The target is glyoxalase.

Target sequence: MTDVSLITYTVTDLAAAKRFFGELIGAEPYADMPGYVGYRSGEIEIGLVPNAAKSEPDALPYWTVRDIAASVHALVDAGGTIVQEIRDVGYGLLVASVQDPNGAIVGLRQPPG

Starting nanobody, numbered sequentially like the target: QVQLQESGGGLVQAGGSLRLSCAASGNIESILAMGWYRQAPGKEREFVAAIHWLGFTFYADSVKGRFTISRDNAKNTVYLQMNSLKPEDTAVYYCASGSPSYWGQGTQVTVSS

Backbone model:
Amino acid sequence: MTDVSLITYTVTDLAAAKRFFGELIGAEPYADMPGYVGYRSGEIEIGLVPNAAKSEPDALPYWTVRDIAASVHALVDAGGTIVQEIRDVGYGLLVASVQDPNGAIVGLRQPPG
Amino acid sequence: QVQLQESGGGLVQAGGSLRLSCAASGNIESILAMGWYRQAPGKEREFVAAIHWLGFTFYADSVKGRFTISRDNAKNTVYLQMNSLKPEDTAVYYCASGSPSYWGQGTQVTVSS
Repeated sequence: MTDVSLITYTVTDLAAAKRFFGELIGAEPYADMPGYVGYRSGEIEIGLVPNAAKSEPDALPYWTVRDIAASVHALVDAGGTIVQEIRDVGYGLLVASVQDPNGAIVGLRQPPG
Repeated sequence: QVQLQESGGGLVQAGGSLRLSCAASGNIESILAMGWYRQAPGKEREFVAAIHWLGFTFYADSVKGRFTISRDNAKNTVYLQMNSLKPEDTAVYYCASGSPSYWGQGTQVTVSS
């Protein structure tokens, strides 16, 4: 386990969230599309993800790990439940998510290479 | 850092279909969404569709119900299935990621009446 590297916020109104988070972060987004607005804040990326079906926003921290399969296995052994299976989102960037016994969800991210 | 190469454009009769492809290469680990934009002669580039790495999709109102964006992560490729094409859809179609970090060279779509 290393560091949180990305926090995603699932939002119902992307334009409003962009105004709010743009003010909070004080920087221009590095990605600005109707499907995603991304900011860099120091070493952490902040992603705004529209989800019209979602009734409340969630903040989902992603932890960068060296071996996502080992990390998922260890978290399941520690009482976690897989929410999103390991998958490649392009170029060997692997992601997963696991819910802790109290219902909190964490993301895992393994960079390619 | 990221290179995008579009293909699949061409000439088609109104009511017809085309499928565009966008092959991505290079380091894209910080890019969480990809999309399609289009530009008709003498007009500004306009948003068409976007897909988030989690699978969420977003469409311009003018193409909803006719166009479908999808993603094949194993091939690092994003697709735009364009059905029920109209002459108004005539444009150069660009694959994009970031804002405005990375663009492809464009592929021409011409819809004849």

All structures and outcomes here come from computation, not from measured binding.

What happens when the binder takes H52Y, L54R and G98L together? In CDR2, H52 rests on target Y36 and V49, and L54 forms a backbone hydrogen bond to target R87; G98 in CDR3 grazes target residues 30 to 33. The predicted effect is negative, so the starting design remains the template. The mutant cannot be placed reliably, though crowding by three larger side chains is plausible.

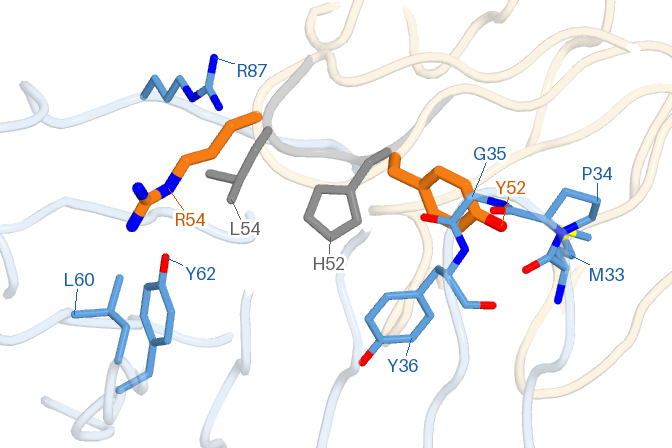
L54R and H52Y, laid onto the earlier pose near target Y36, Y62 and R87, with old side chains gray, new ones orange and target residues blue. In every panel, a dashed line is a polar contact in that particular model; only those that persist from model to model count as bonds in the text.

How do S30W, H52W and A96F fare? Binder S30 has no steady contact, H52 lies against target Y36 and V49, and A96 brushes target M33. Predicted binding is weaker. No dependable pose emerges, and any of the three bulky rings could be responsible.

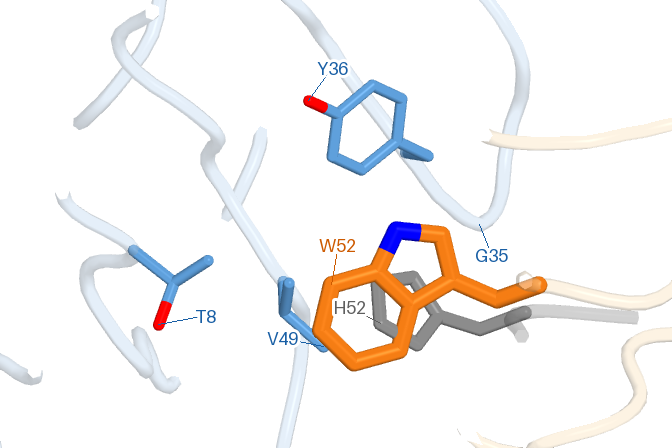
H52W beside target G35, Y36 and V49.

What do W53G, F58Q and S99F do? Binder W53 packs against target V89 and V95, F58 against P34, G35 and P50, and S99 against A31 and D32. The modelled interface deteriorates. The pose is uncertain, but removing two aromatic side chains probably sacrifices useful hydrophobic packing.

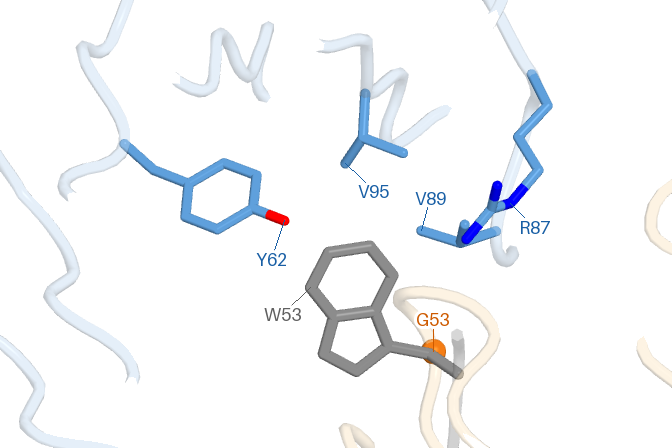
W53G with target Y62, R87, V89 and V95.

Does A33V matter on its own? This CDR1 alanine sits against target Y36. Predicted binding is essentially unchanged, and the template keeps A33. Without a trustworthy pose, what the two extra methyl groups touch is unknown.

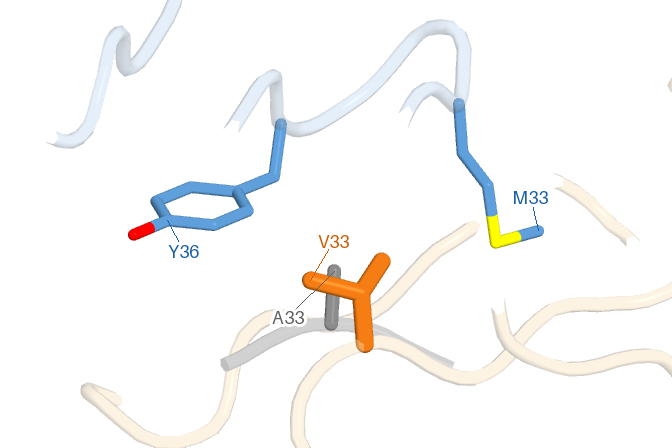
A33V next to target M33 and Y36.

What follows from L32M, A50V and G98Q? All three binder residues make only glancing contact: L32 with target Y30, A50 with G35, and G98 with residues 30 to 33. The mutant is predicted to bind more weakly. Its placement is unresolved, so contacts offer no explanation.

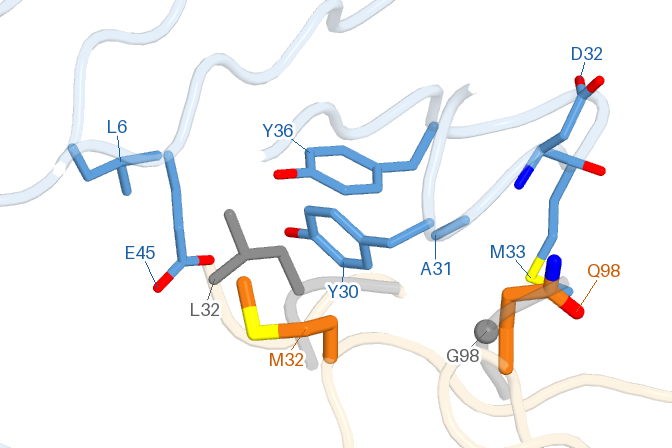
G98Q and L32M near target Y30, A31, D32 and M33.

What about H52N alone? The binder's histidine ring leans on target Y36 and V49. The modelled interface improves, and this mutant becomes the template. N52 hydrogen bonds to the backbone of target G35. Binder L32 gains packing on target Y30, A33 shifts from target Y36 to M33, and S99 loses its packing on target D32. A compact amide probably suits this loop's backbone better than a ring does.

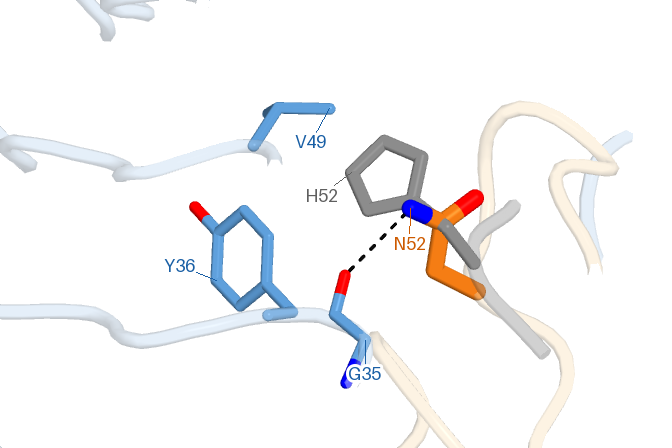
H52N with target G35, Y36 and V49.

How does the template respond to G35N, A50Q and G98A? Binder G35 and A50 just reach target M33, while G98 skims A31, D32 and M33. The predicted effect is strongly negative. No reliable pose is found; these small residues may leave room that target M33 needs.

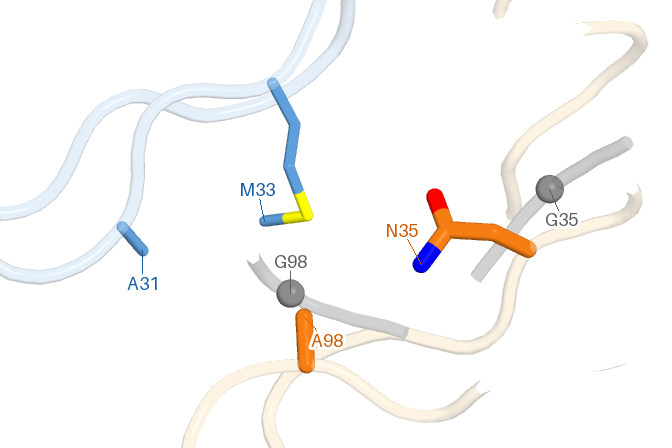
G98A and G35N near target A31 and M33.

What comes of N52D, L54I and G98Y? Binder N52 bonds to the backbone of target G35, L54 packs on V49 and bonds through its backbone to R87, and G98 lies lightly against residues 31 to 33. Predicted binding is far weaker, with no settled pose. Aspartate has asparagine's shape but cannot donate a side-chain hydrogen bond, which may matter, although the other replacements could equally be at fault.

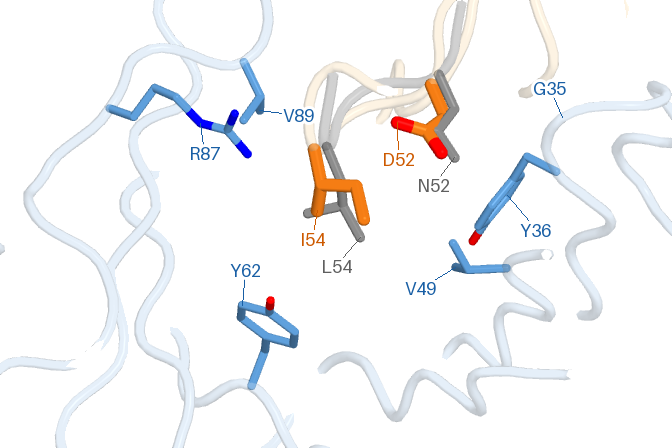
L54I and N52D among target G35, Y36, V49 and R87.

What is the effect of A33W, L54Q and F58M? Binder A33 contacts target M33, L54 meets V49 and R87, and F58 covers G35 and P50. The modelled interface deteriorates sharply. The pose is indeterminate, but tryptophan may be too large for a site that tolerates alanine and valine.

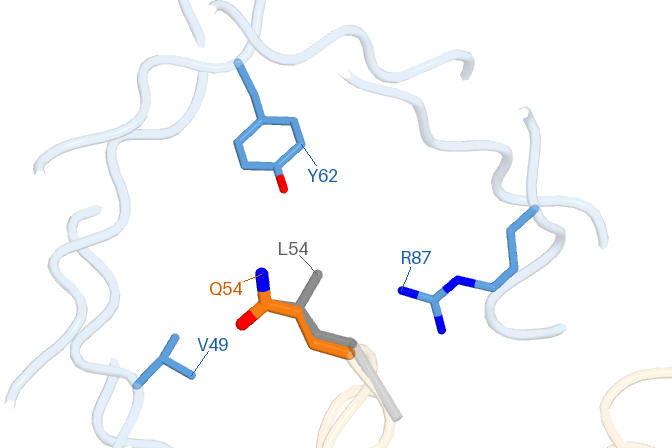
L54Q near target V49, Y62 and R87.

Does G26Q make a difference? This CDR1 glycine has no lasting contact with the target. The predicted effect is neutral, and the template stands. Q26 packs against target Y91 while binder I28 loses that contact, so one partner seems merely to substitute for another.

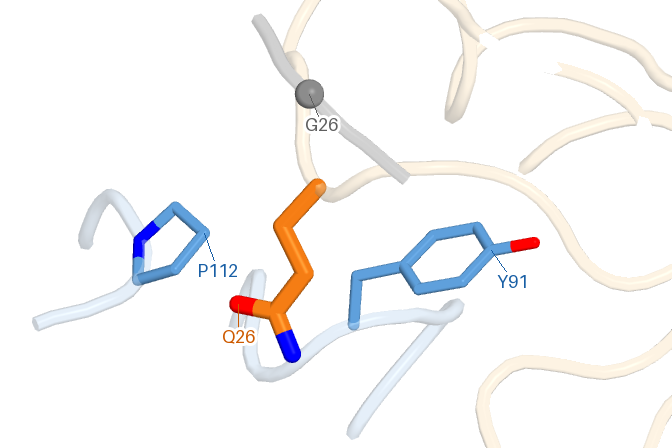
G26Q near target Y91 and P112, with the old binder laid onto the new pose.

Where do G35Y, F58W and S99A lead? Binder G35 brushes target M33, F58 rests on target G35 and P50, and S99 grazes residues 30 to 32. The mutant is predicted to bind much more weakly. It has no credible pose; added bulk at 35 or 58 and the lost serine hydroxyl are all possible causes.

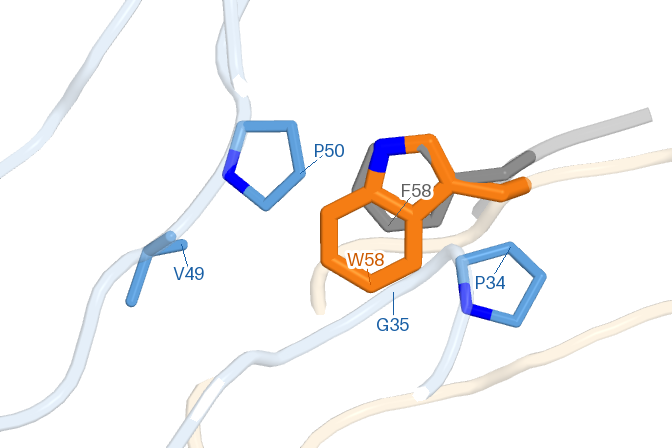
F58W beside target P34, G35, V49 and P50.

How do L32M, L54S and F58I compare with the template? Binder L32 packs on target Y30 and Y36, L54 engages V49 and R87, and F58 lies over G35 and P50. Predicted binding stays about level, and none is kept. M32 retains both tyrosines, S54 only skims its partners, I58 moves to target P34, and binder F56 leaves V49. New backbone hydrogen bonds from binder residues 24 to 26 to target Y91 may offset those losses.

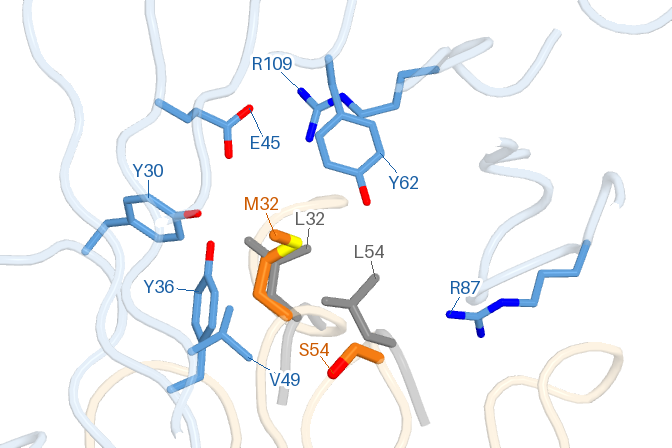
L32M and L54S with target Y30, Y36, V49 and R87.

What results from F56I, G98S and S99R? Binder F56 packs against target V49 and N51, while G98 and S99 lightly touch the strand around A31. The modelled interface is rated much as before, so the template is retained. I56 only grazes target P50, S98 remains a light contact, and binder A33 loses its packing on target M33. R99 packs on target Y30 but approaches the likewise positive R40, so gains and costs may cancel.

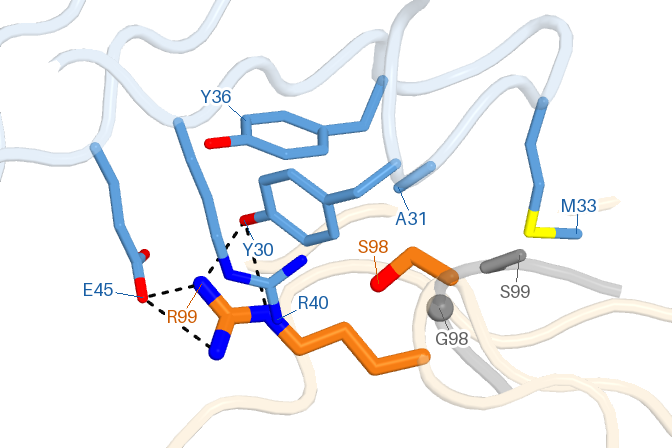
S99R and G98S near target Y30, A31 and R40, with the old binder laid onto the new pose.

What about F58L, G98A and S99H? Binder F58 sits on target G35 and P50, and the two CDR3 residues skirt A31 and D32. Predicted binding is much weaker, and the pose is unreliable. G98A appears in both this and an earlier large drop, but never alone, and serine was tolerated there, so size is an incomplete explanation.

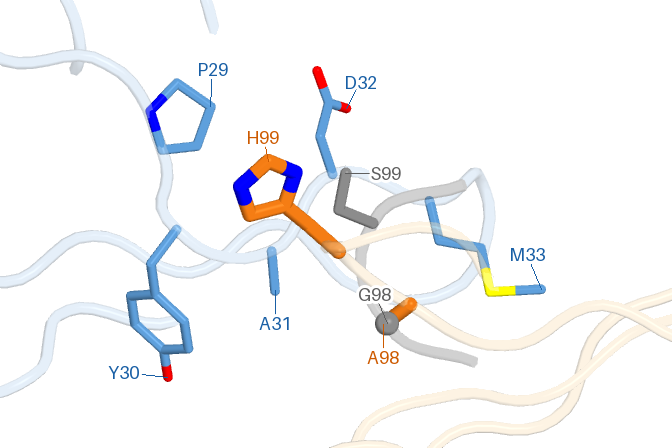
S99H and G98A along target P29 to M33.

What does F58S do by itself? The binder's phenyl ring packs on target G35 and P50. The predicted effect is negative. S58 touches target P34 instead and is probably too small to cover the same surface. Isoleucine, tolerated here alongside other replacements, preserves more hydrophobic bulk.

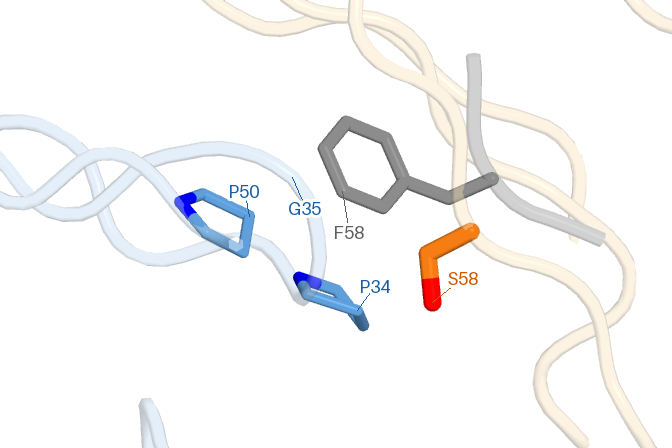
F58S with target P34, G35 and P50.

How do E29L, A33V and F56Y perform? Binder E29 has no stable partner, A33 touches target M33, and F56 meets V49 and N51. This mutant is predicted to bind more tightly and becomes the template. V33 reaches both target M33 and Y36, Y56 keeps V49, and L29 brushes Y30, R40 and E45. Binder A24 gains a backbone hydrogen bond to target Y91 and I31 packs on G90, while R71 loses its bond to the V89 backbone. Fuller packing may explain the gain, but A33V alone was neutral on the starting design, and credit cannot be divided.

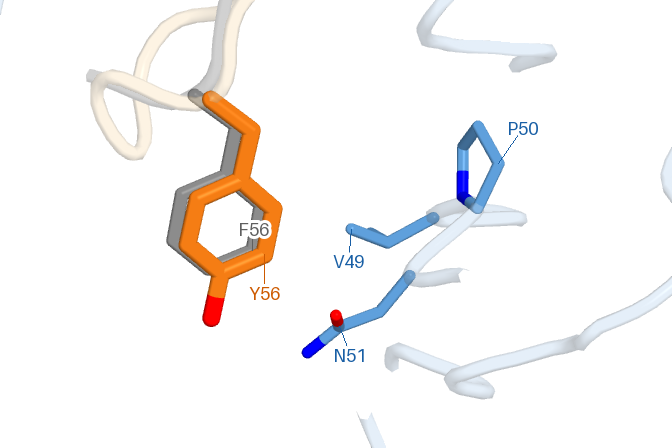
F56Y near target V49, P50 and N51.

What happens with I31L, L32R and M34I in CDR1? Binder I31 packs on target G90 and Y91, L32 on Y30 and Y36, and M34 barely reaches M33. Predicted binding is stronger, and all three enter the template. R32 keeps both tyrosines and forms a salt bridge with target E45, despite the positive R109 nearby. L31 retains Y91, and I34 remains marginal. Binder L29 now packs on target R40 and E45 and S99 on D32, while I28 leaves P112. Arginine's long stem and charged tip plausibly suit this mixed aromatic and acidic patch, though it is not tested alone.

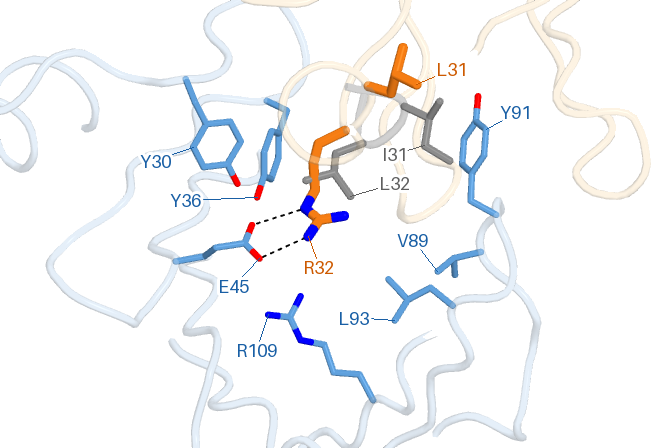
L32R and I31L with target Y30, Y36, E45, Y91 and R109.

Does T57A alter anything? This CDR2 threonine makes no consistent target contact. Predicted binding hardly moves, and the template keeps T57. The alanine has no steady partner either, which probably explains the indifference.

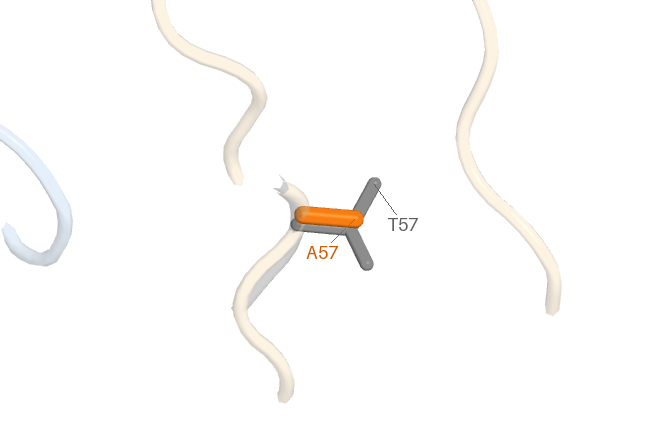
T57A, with no target residue close enough to be drawn.

What do S30Y, T57A and P100L do together? Binder S30 grazes target Y30, T57 has no regular partner, and P100 packs on target M33. The modelled interface improves, and all three are carried forward. Binder Y30 packs against target Y30, L100 keeps M33, and A57 still lacks a contact. Binder S99 trades its packing on target D32 for a backbone-to-backbone hydrogen bond with target Y30. Since T57A alone was neutral, the likely sources are the new aromatic contact and the removal of proline, which may free CDR3 to align with the target strand.

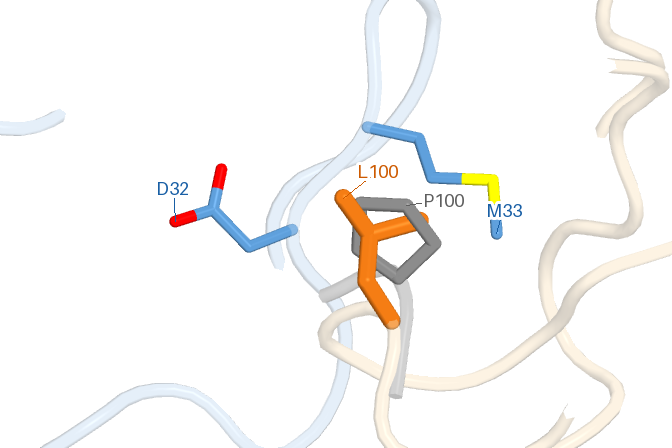
P100L beside target D32 and M33.

This mutant is the best overall, with a confidently modelled interface and far stronger predicted binding than the starting design.

Final sequence: QVQLQESGGGLVQAGGSLRLSCAASGNILYLRVIGWYRQAPGKEREFVAAINWLGYAFYADSVKGRFTISRDNAKNTVYLQMNSLKPEDTAVYYCASGSLSYWGQGTQVTVSS

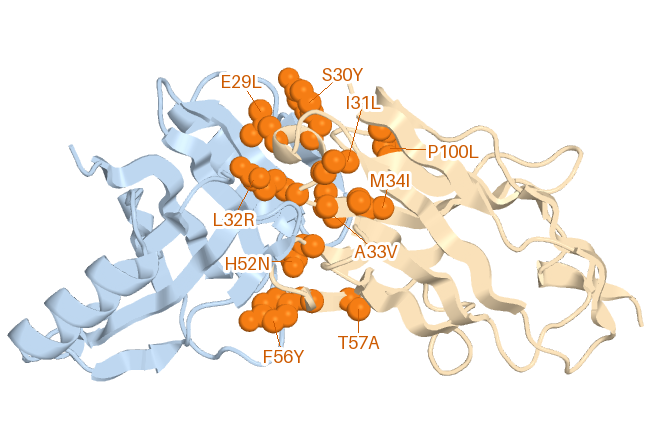
The whole final complex, target pale blue and binder pale orange, with side chains that differ from the start as orange spheres.

The predictions favor a binder that covers the target's Y30, M33 and Y36 while supplying a few well-placed polar groups. The clearest single gain is asparagine at binder position 52, bonding to the target G35 backbone. As parts of combined replacements, the models also favor arginine at 32, reaching past the tyrosines to target E45, tyrosine at 30, and medium hydrophobic side chains at 29, 33 and 100.

In the final model, binder W53 packs among target L6, Y36, Y62 and V89, L54 and Y56 cover V49, and F58 covers G35 and P50. Binder A24, I28, L31, N73 and N76 hold the target's D88 to Y91 stretch through packing and hydrogen bonds, while G98 and S99 bond to the target backbone between P29 and D32.

The predictions disfavor shrinking binder F58 to serine. On the less certain evidence of combined replacements, they also argue against removing the W53 ring, placing large rings or aspartate at 52, putting tryptophan at 33, enlarging binder G35 or A50, and replacing G98 with anything tried other than serine.